A nanobody against a HIRAN domain-containing protein

The target is a HIRAN domain-containing protein from Pseudomonadota. Its binding site centres on a helix and the loop that follows it, flanked by strands, and mixes hydrophobic side chains with polar and charged ones. The binder is a 116-residue nanobody, numbered sequentially along the chain. None of the designs has been made or tested, so every structure and outcome here is a prediction.

Target sequence: MSRRAFLKSFTALVGGFALPAIAHAKSSLSTSKTLQRSHVAGFQYHQGEALWPQLAVGLPLQLVREPDNRHDDRAVRVAWQGRKLGYIPRLDNAALSQLMDRGERLDAEIAWLNESRNPPERVGVEVRWLV

Starting nanobody: EVQLVESGGGLVQAGGSLRLFCAASGFTVSTYRMAWLRQAPGKRREWVALITRDGITTYADSVKDRFTISRDNAKNTVSLQMNSLKPEDTAIYFCARIFNREFTLWGQGTQVTVSS

Co-folded model of the target and the binder:
Amino acid sequence: MSRRAFLKSFTALVGGFALPAIAHAKSSLSTSKTLQRSHVAGFQYHQGEALWPQLAVGLPLQLVREPDNRHDDRAVRVAWQGRKLGYIPRLDNAALSQLMDRGERLDAEIAWLNESRNPPERVGVEVRWLV
Amino acid sequence: EVQLVESGGGLVQAGGSLRLFCAASGFTVSTYRMAWLRQAPGKRREWVALITRDGITTYADSVKDRFTISRDNAKNTVSLQMNSLKPEDTAIYFCARIFNREFTLWGQGTQVTVSS
């Protein structure tokens, strides 16, 4: 029974036990599976440093498919509040881009933050598939 | 002792409004980033709104333009004005303090129930 930091403690209570009564029609069937964690590529080249004061672990990120990207037709852009942070790395984007192109629903959040700008891998992204 | 205490929750009909309050003791709210989160039955806790030390506010897409986070430094409180409430806003709402880029302190929460 986990009591750590119950950010993910499901349903029990503060500190690890939540006891949802449940189930309005939608929520009881909404599950998710972690697909991957990766850093945000190119963070140093976009708006991320200006947004840095607003970032915290657990905040949601937007994933935006860019099939017309001149450098990578599998590109998946990562944004905070609609402003660009960078991309899912090219080596990690094949499965995500294909799922998005098929209309699958994905959810993303900040998994870690590195205060050092060197290396410029400042933001980690956890991507979940909303089944 | 360092505490956050949420209040102002209740039962409201869809389309209605509520204002939540978060009273802090043991620290000064204006020296931290503060946030509201919520957890609906059977779902992961999700972020709702955040206010920075400089007063910049940000919101989850699902509540943008309906909810307003604000801070009263004289009373050492943070509040969440919730307008145009929908049944999907039903949740326990938590006020939280951010330290070292993580949500590190919050209270017991206050229940908001929106009936259709």
């Amino acid at each position: 029974m986990s009591r750590r930091a119950f950010l993910k403690s499901f349903t029990a209570l503060v500190g690890g036990f939540a006891l949802p009564a449940i189930a309005h029609a939608k929520s009881s069937l909404s599950t998710s599976k972690t697909l991957q964690r990766s850093h945000v590529a190119g963070f140093q080249y976009h708006q991320g440093e200006a947004l840095w004061p607003q970032l915290a672990v657990g905040l949601p990120l937007q994933l935006v498919r860019e099939p017309d990207n001149r450098h990578d037709d599998r590109a998946v852009r990562v944004a905070w509040q609609g402003r660009k942070l960078g991309y899912i790395p090219r080596l990690d984007n094949a499965a995500l881009s294909q799922l998005m192109d098929r209309g699958e629903r994905l959810d993303a959040e900040i998994a870690w933050l590195n205060e050092s700008r060197n290396p410029p891998e400042r933001v980690g992204v956890e991507v979940r598939w909303l089944v | 002792e360092v505490q956050l205490v949420e209040s102002g929750g209740g039962l409201v009909q869809a389309g209605g409004s509520l204002r939540l309050f978060c009273a802090a003791s043991g620290f000064t709210v204006s020296t931290y980033r503060m946030a509201w989160l919520r957890q609906a039955p059977g779902k992961r806790r999700e972020w709702v709104a955040l206010i920075t030390r400089d007063g910049i506010t940000t919101y989850a897409d699902s509540v943008k333009d309906r909810f307003t986070i604000s801070r009263d430094n004289a009373k050492n409180t943070v509040s969440l004005q919730m307008n145009s409430l929908k049944p999907e806003d039903t949740a326990i709402y938590f006020c939280a303090r951010i330290f070292n880029r993580e949500f590190t302190l919050w209270g017991q929460g206050t229940q908001v129930t929106v009936s259709s």

On the target, W52, P53 and Q54 form the helical part of the site, and L55 to P60 the loop. Nearby are W80 and Q81, along with E109, L113, E115 and R128. Each design makes substitutions in the reference, meaning the best binder so far, and is compared with it. The starting nanobody is the first reference.

1. Q: What does Y59T/R101L/F103Y do? A: It underperforms in silico by a wide margin. In the reference, binder R101 in CDR3 forms a salt bridge with target E115 and hydrogen bonds to the backbone of W52 and L55, which a leucine side chain cannot do. Binder Y59 bonds to target Q81 through its backbone, and F103 rests on target L59. The design has no reliable placement on the target, so the three effects cannot be separated.

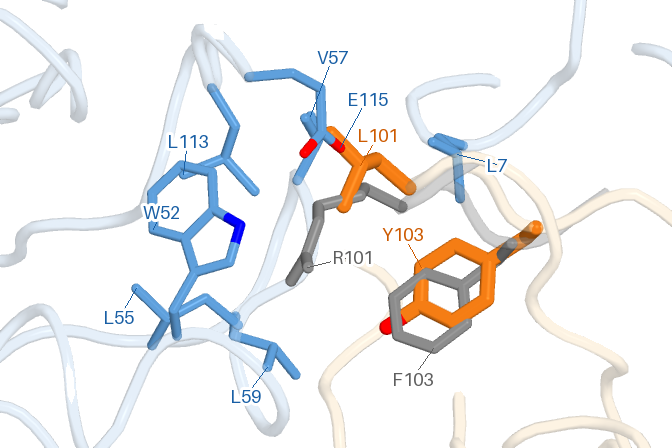
R101L and F103Y on the reference pose near target W52, L59 and E115, with old side chains gray, new ones orange and target residues blue. Here and below, any dashes link polar atoms that lie close in one sampled model; the text follows the consensus of the predictions, so the two can differ.

2. Q: How does R33T/T58L fare? A: It is expected to be a much weaker binder. R33 in CDR1 hydrogen bonds to the backbone of target P53, Q54 and L55, while T58 in CDR2 lies against target Q81. Threonine at 33 has far less reach, and leucine at 58 trades a hydroxyl for hydrophobic bulk. Either could matter, and no dependable bound structure emerges to decide between them.

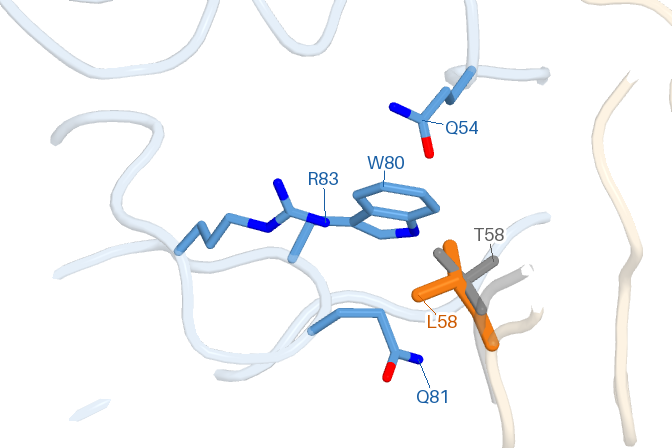
T58L beside target Q54, W80 and Q81.

3. Q: What comes of V29I/R53K/R101G? A: The design is far inferior by the score, and its position on the target is uncertain. Binder V29 and R53 have no consistent target contacts, and both substitutions are conservative. Suspicion therefore falls on glycine at 101, which removes a side chain that touches target W52, L113 and E115, though this design does not isolate it.

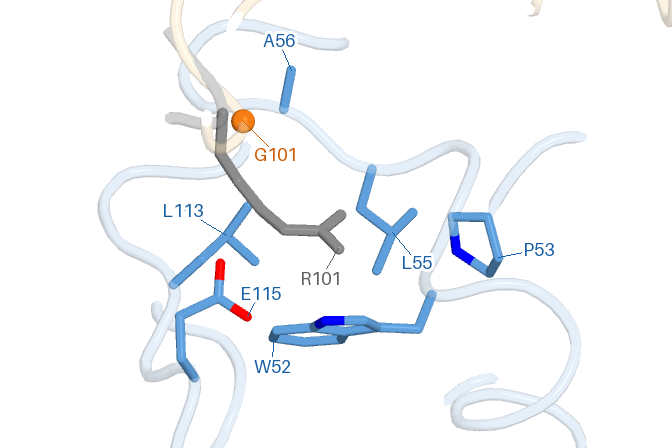
R101G on the reference pose, among target W52, L55, L113 and E115.

4. Q: What is the effect of R33L/E102D? A: The pair is expected to hurt considerably. Leucine cannot make the hydrogen bonds that binder R33 offers the target backbone. In CDR3, aspartate keeps the charge of E102 but has one carbon less to lay against target V57. These are only possible causes, since the complex cannot be modelled with confidence.

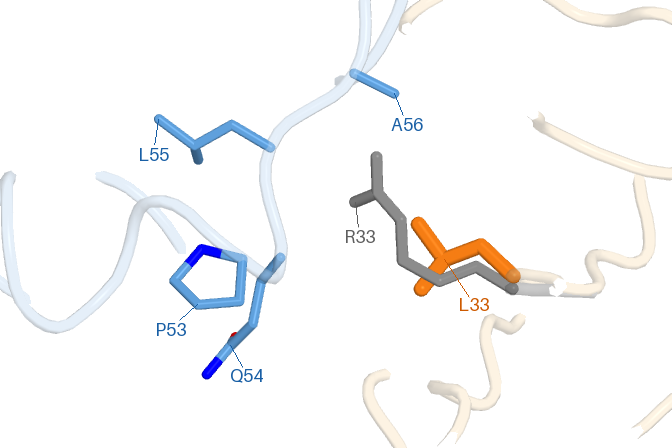
R33L on the reference pose, next to target P53, Q54 and L55.

5. Q: Where does L50Y/R101M/F103G stand? A: It falls far below the reference in silico, with no convincing binding mode. Binder L50 in CDR2 only grazes target Q54 and L59, and tyrosine needs more room. Methionine at 101 is long but uncharged, and glycine at 103 removes the ring that covers target L59. The losses in CDR3 may add up, but no single substitution can be blamed.

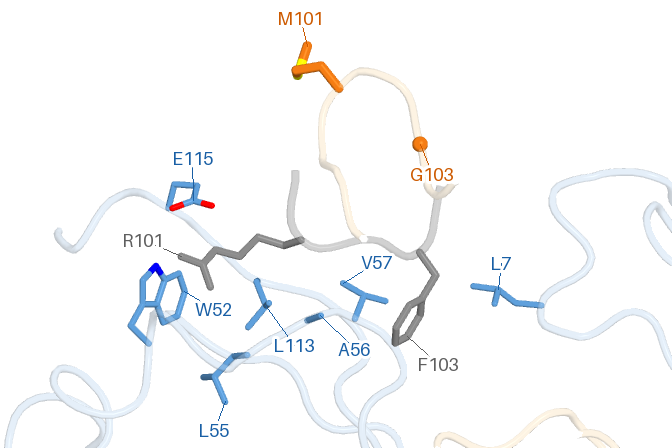
R101M and F103G on the reference pose, near target W52, V57, L113 and E115.

6. Q: What happens with R33G/R101N? A: A much weaker binder is expected. In the reference, both arginines hydrogen bond to the target backbone between W52 and L55. Glycine has no side chain, and asparagine is probably too short to span that backbone and target E115 as R101 does. The design finds no well-defined place on the target.

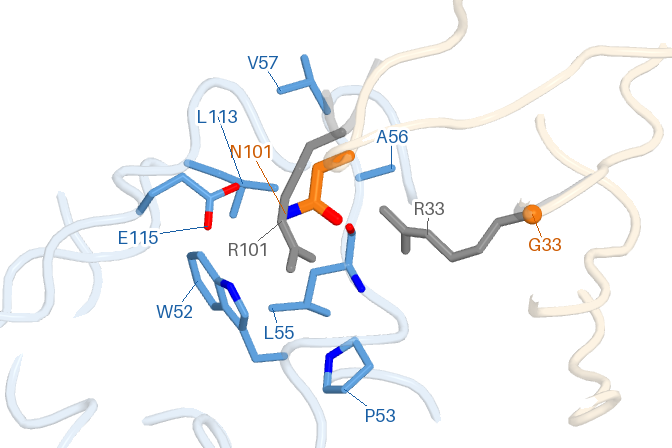
R33G and R101N on the reference pose, facing target W52, P53, L55 and E115.

7. Q: What does T104D do? A: It outperforms the reference in silico and is carried forward. Position 104 in CDR3 makes no consistent contact with the target as either threonine or aspartate. The binder shifts on the target, so the added negative charge may act indirectly, but the contacts do not explain the gain.

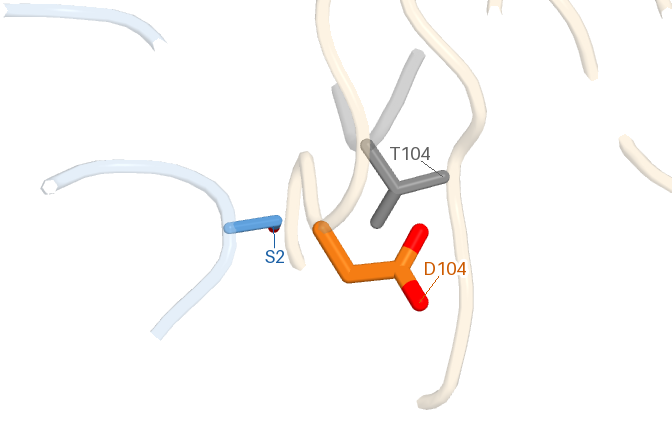
T104D, with target S2 drawn.

8. Q: How does R101G fare on its own? A: It is expected to hurt badly. The backbone of binder 101 still hydrogen bonds to that of target V57, but the E115 salt bridge, the bonds to W52 and L55, and the packing on W52 and L113 all disappear. As the binder shifts, its R33 loses the bond to target Q54 and its R44 stops packing against R128. New contacts, from binder R33 to target P53 and binder L50 to target Q54, do not compensate. This single substitution shows how much the modelled interface depends on the arginine side chain.

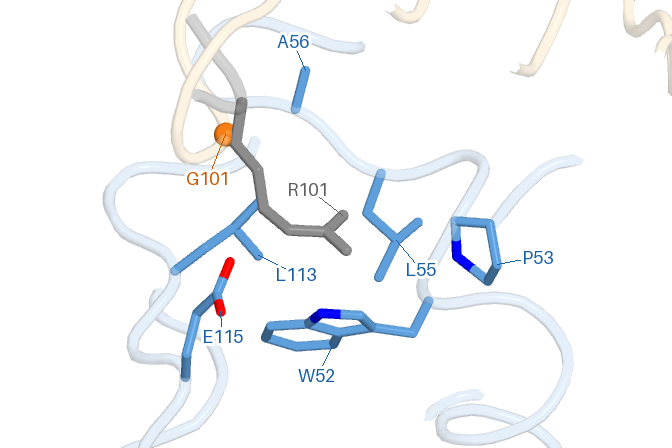
R101G amid target W52, L55, L113 and E115.

9. Q: What about R33H/F103I? A: This design is inferior by the score, and by a large margin. Histidine is shorter than binder R33 and mostly neutral, so it is unlikely to reproduce the same bonds to the target backbone. Isoleucine keeps 103 hydrophobic but replaces the flat ring against target L59 with a branched chain. Without a trustworthy model of the complex, the share of each is unknown.

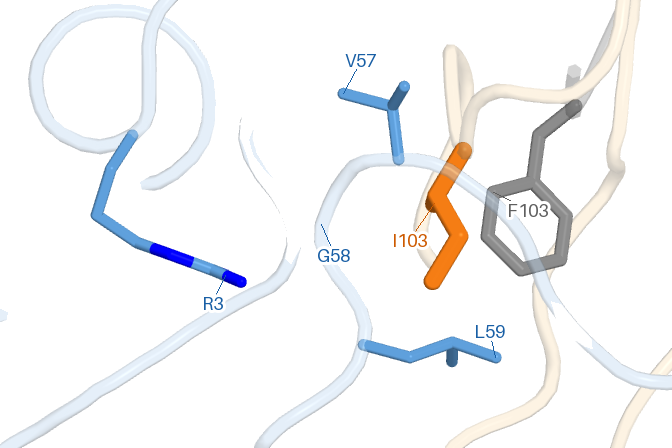
F103I near target V57, G58 and L59.

10. Q: What is the result of R101I? A: It underperforms heavily in silico. Isoleucine keeps the backbone bond to target V57 and still touches L113, but loses the other contacts of the arginine. The binder moves: its R33 gains packing on target P53 while losing the bond to Q54, and its E102 leaves V57. Hydrophobic contact alone appears insufficient where the target presents a carboxylate and backbone carbonyls.

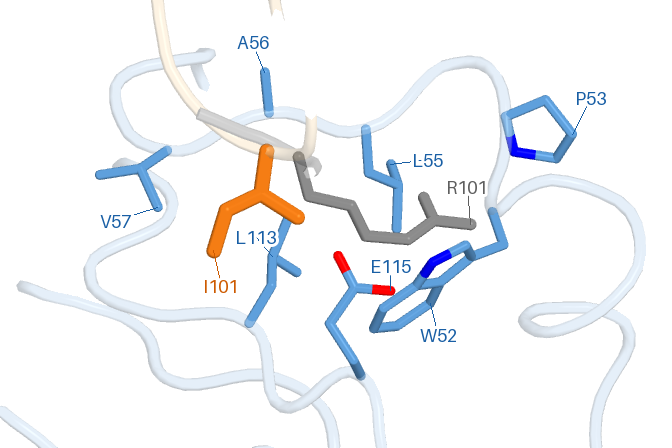
R101I among target W52, V57, L113 and E115.

11. Q: How does R33M/T58S compare? A: It is expected to be a stronger binder and becomes the reference. M33 gives up the three backbone hydrogen bonds of the arginine and lies against target Q54. Binder 58, which leaned on target Q81 as threonine, hydrogen bonds to Q54 as serine. The binder resettles, bringing its L50 against target W80. The new fit seems to outweigh the lost bonds, though this design cannot divide the credit between the two substitutions.

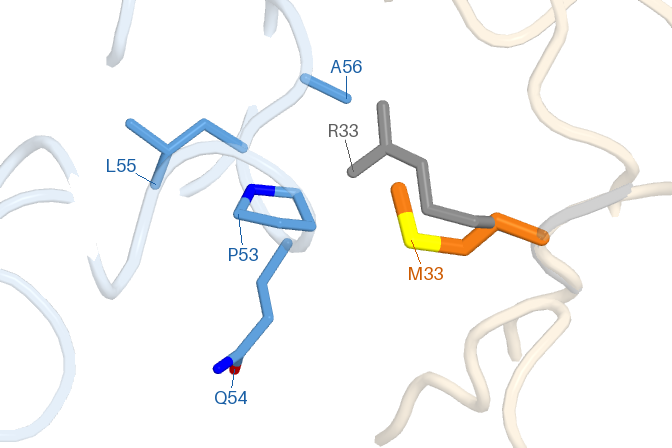
R33M beside target P53, Q54 and L55, with the earlier binder laid onto the new pose.

12. Q: What follows from T31S/S58Q/E102Q? A: The combination is expected to help, and it replaces the reference. With another shift in position, binder Q58 keeps the hydrogen bond to target Q54 and adds packing on Q54, W80 and Q81. Glutamine plausibly suits this spot because it offers both a polar tip and more surface than serine. Binder 102 touches target V57 before and after, and 31 in CDR1 has no stable contact either way. Q58 is the most visible change, but its contribution is not isolated.

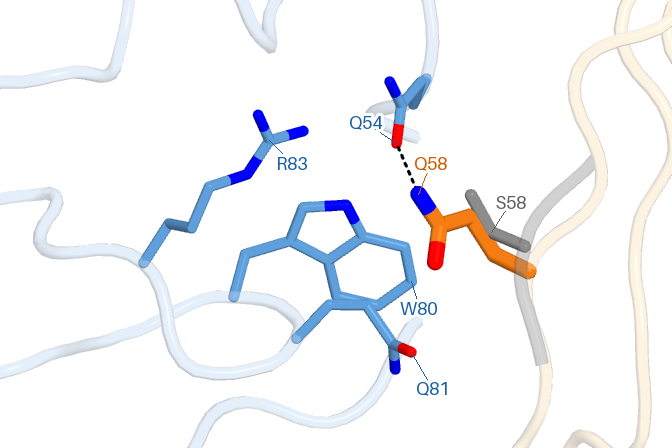
S58Q among target Q54, W80 and Q81.

13. Q: What does Q58E/Y59H/F103I do? A: It is expected to hurt greatly, and no credible complex is obtained. Glutamate at binder 58 keeps the shape of glutamine but loses its hydrogen bond donor and puts a charge by target W80. Histidine at binder 59 could in principle keep the backbone bond to Q81, while isoleucine at 103 again removes the ring from target L59. Which substitution does the damage is unresolved.

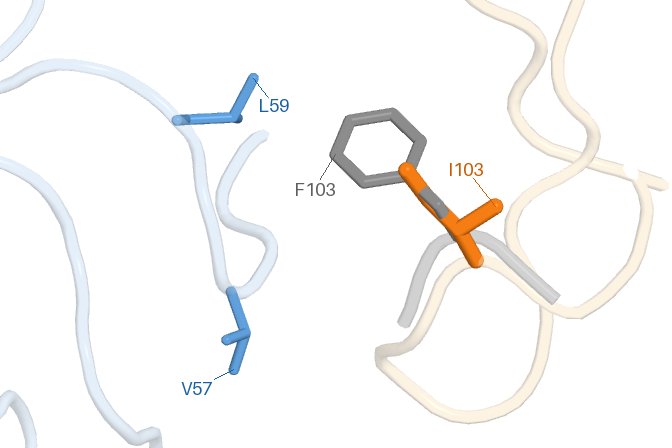
F103I on the reference pose, next to target V57 and L59.

14. Q: What happens with M33R? A: The design is markedly inferior by the score. Arginine recovers its hydrogen bonds to the backbone of target P53, Q54 and L55, in place of methionine's packing on Q54. However, the binder shifts, and both its L50 and Q58 lose contact with target W80. This isolates position 33 and favors methionine in this reference. The arginine's bonds probably hold the binder where it fits W80 less well, so more hydrogen bonds need not mean a better design.

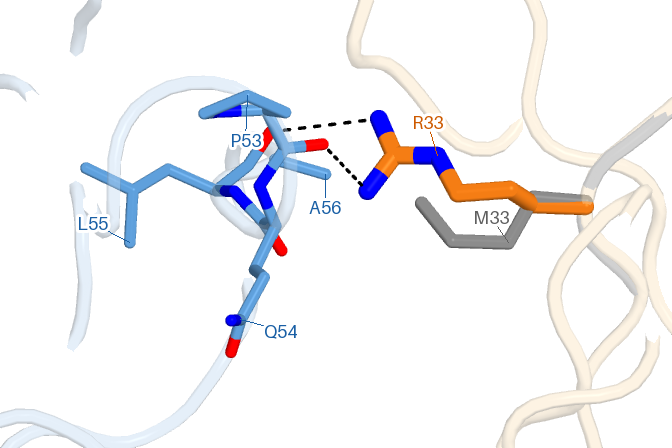
M33R beside target P53, Q54 and L55, with the earlier binder laid onto the new pose.

15. Q: How does L50Y/Q102L fare? A: It is expected to bind much more weakly. Binder L50 now sits against target L59 and W80, where a tyrosine may be too bulky. Leucine at 102 might seem suited to target V57, but it removes a polar group from CDR3. The binder's placement is too uncertain to check either idea.

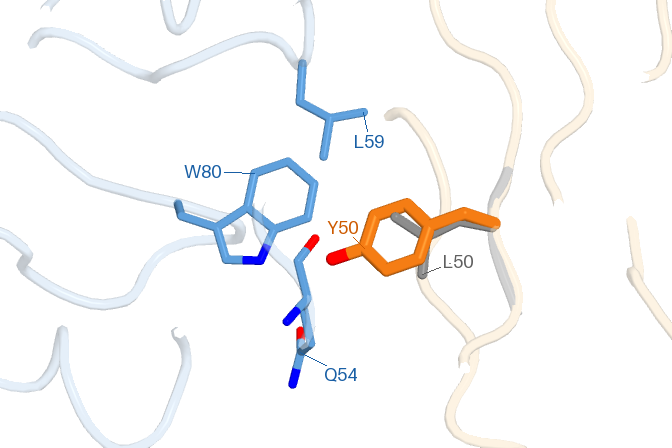
L50Y on the reference pose, near target Q54, L59 and W80.

16. Q: What comes of M33Q/R101Y? A: In silico, it underperforms substantially. The binder shifts, and its Q33 only brushes target P53, where methionine packed on Q54. Binder Y101 keeps the backbone bond to V57, packs on L113 and E115, and hydrogen bonds to E115. It lacks the salt bridge, the bonds to W52 and L55, and the packing on W52. A neutral hydrogen bond seems a poor replacement, although the change at 33 may also contribute.

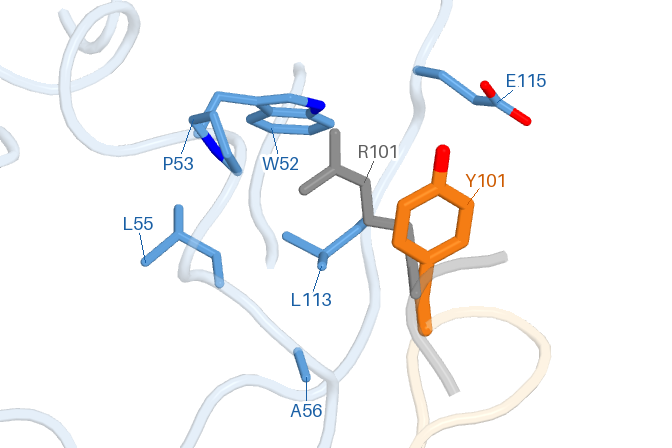
R101Y among target W52, L55, L113 and E115.

The best binder overall is design 12, which carries T31S/R33M/T58Q/E102Q/T104D relative to the start. It is predicted to be far better than the starting nanobody, and its interface is modelled with confidence.

Final nanobody: EVQLVESGGGLVQAGGSLRLFCAASGFTVSSYMMAWLRQAPGKRREWVALITRDGITQYADSVKDRFTISRDNAKNTVSLQMNSLKPEDTAIYFCARIFNRQFDLWGQGTQVTVSS

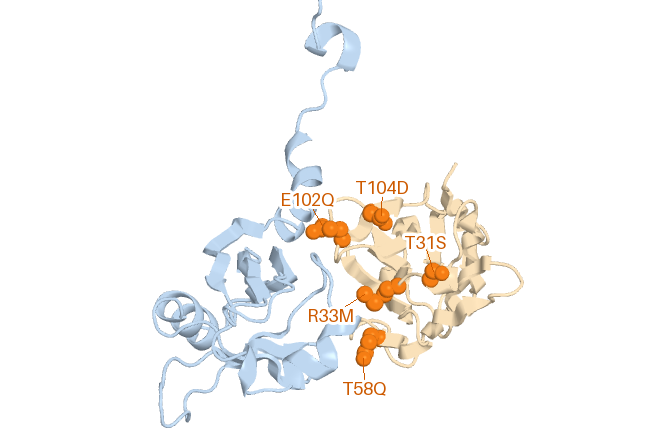
The whole final complex, with the target pale blue, the binder pale orange and the side chains that differ from the start as orange spheres.

What does this target want from a binder? The predictions favor arginine at binder 101, long enough and positively charged to link target E115 with the backbone of W52 and L55. Every design replacing it does much worse, including those with glycine or isoleucine as the only change.

They also favor a close fit around target Q54, L59 and W80. Methionine at binder 33 is preferred to arginine in the final setting, while glutamine at 58 supplies both a hydrogen bond and packing. Binder W47, L50 and F103 cover target L59, and I98 and Q102 meet A56 and V57. At the edges, binder R44 pairs with target E109, and the backbone of binder Y59 bonds to Q81; R44, like W47 and I98, is never varied. Aspartate at binder 104 is favored without an evident contact.

The main things to avoid are losing R101 and giving up the packing on target W80 for extra hydrogen bonds. Tyrosine at binder 50, leucine or glutamate at 58, and replacements for F103 also call for caution, though they appear only in combination with other substitutions.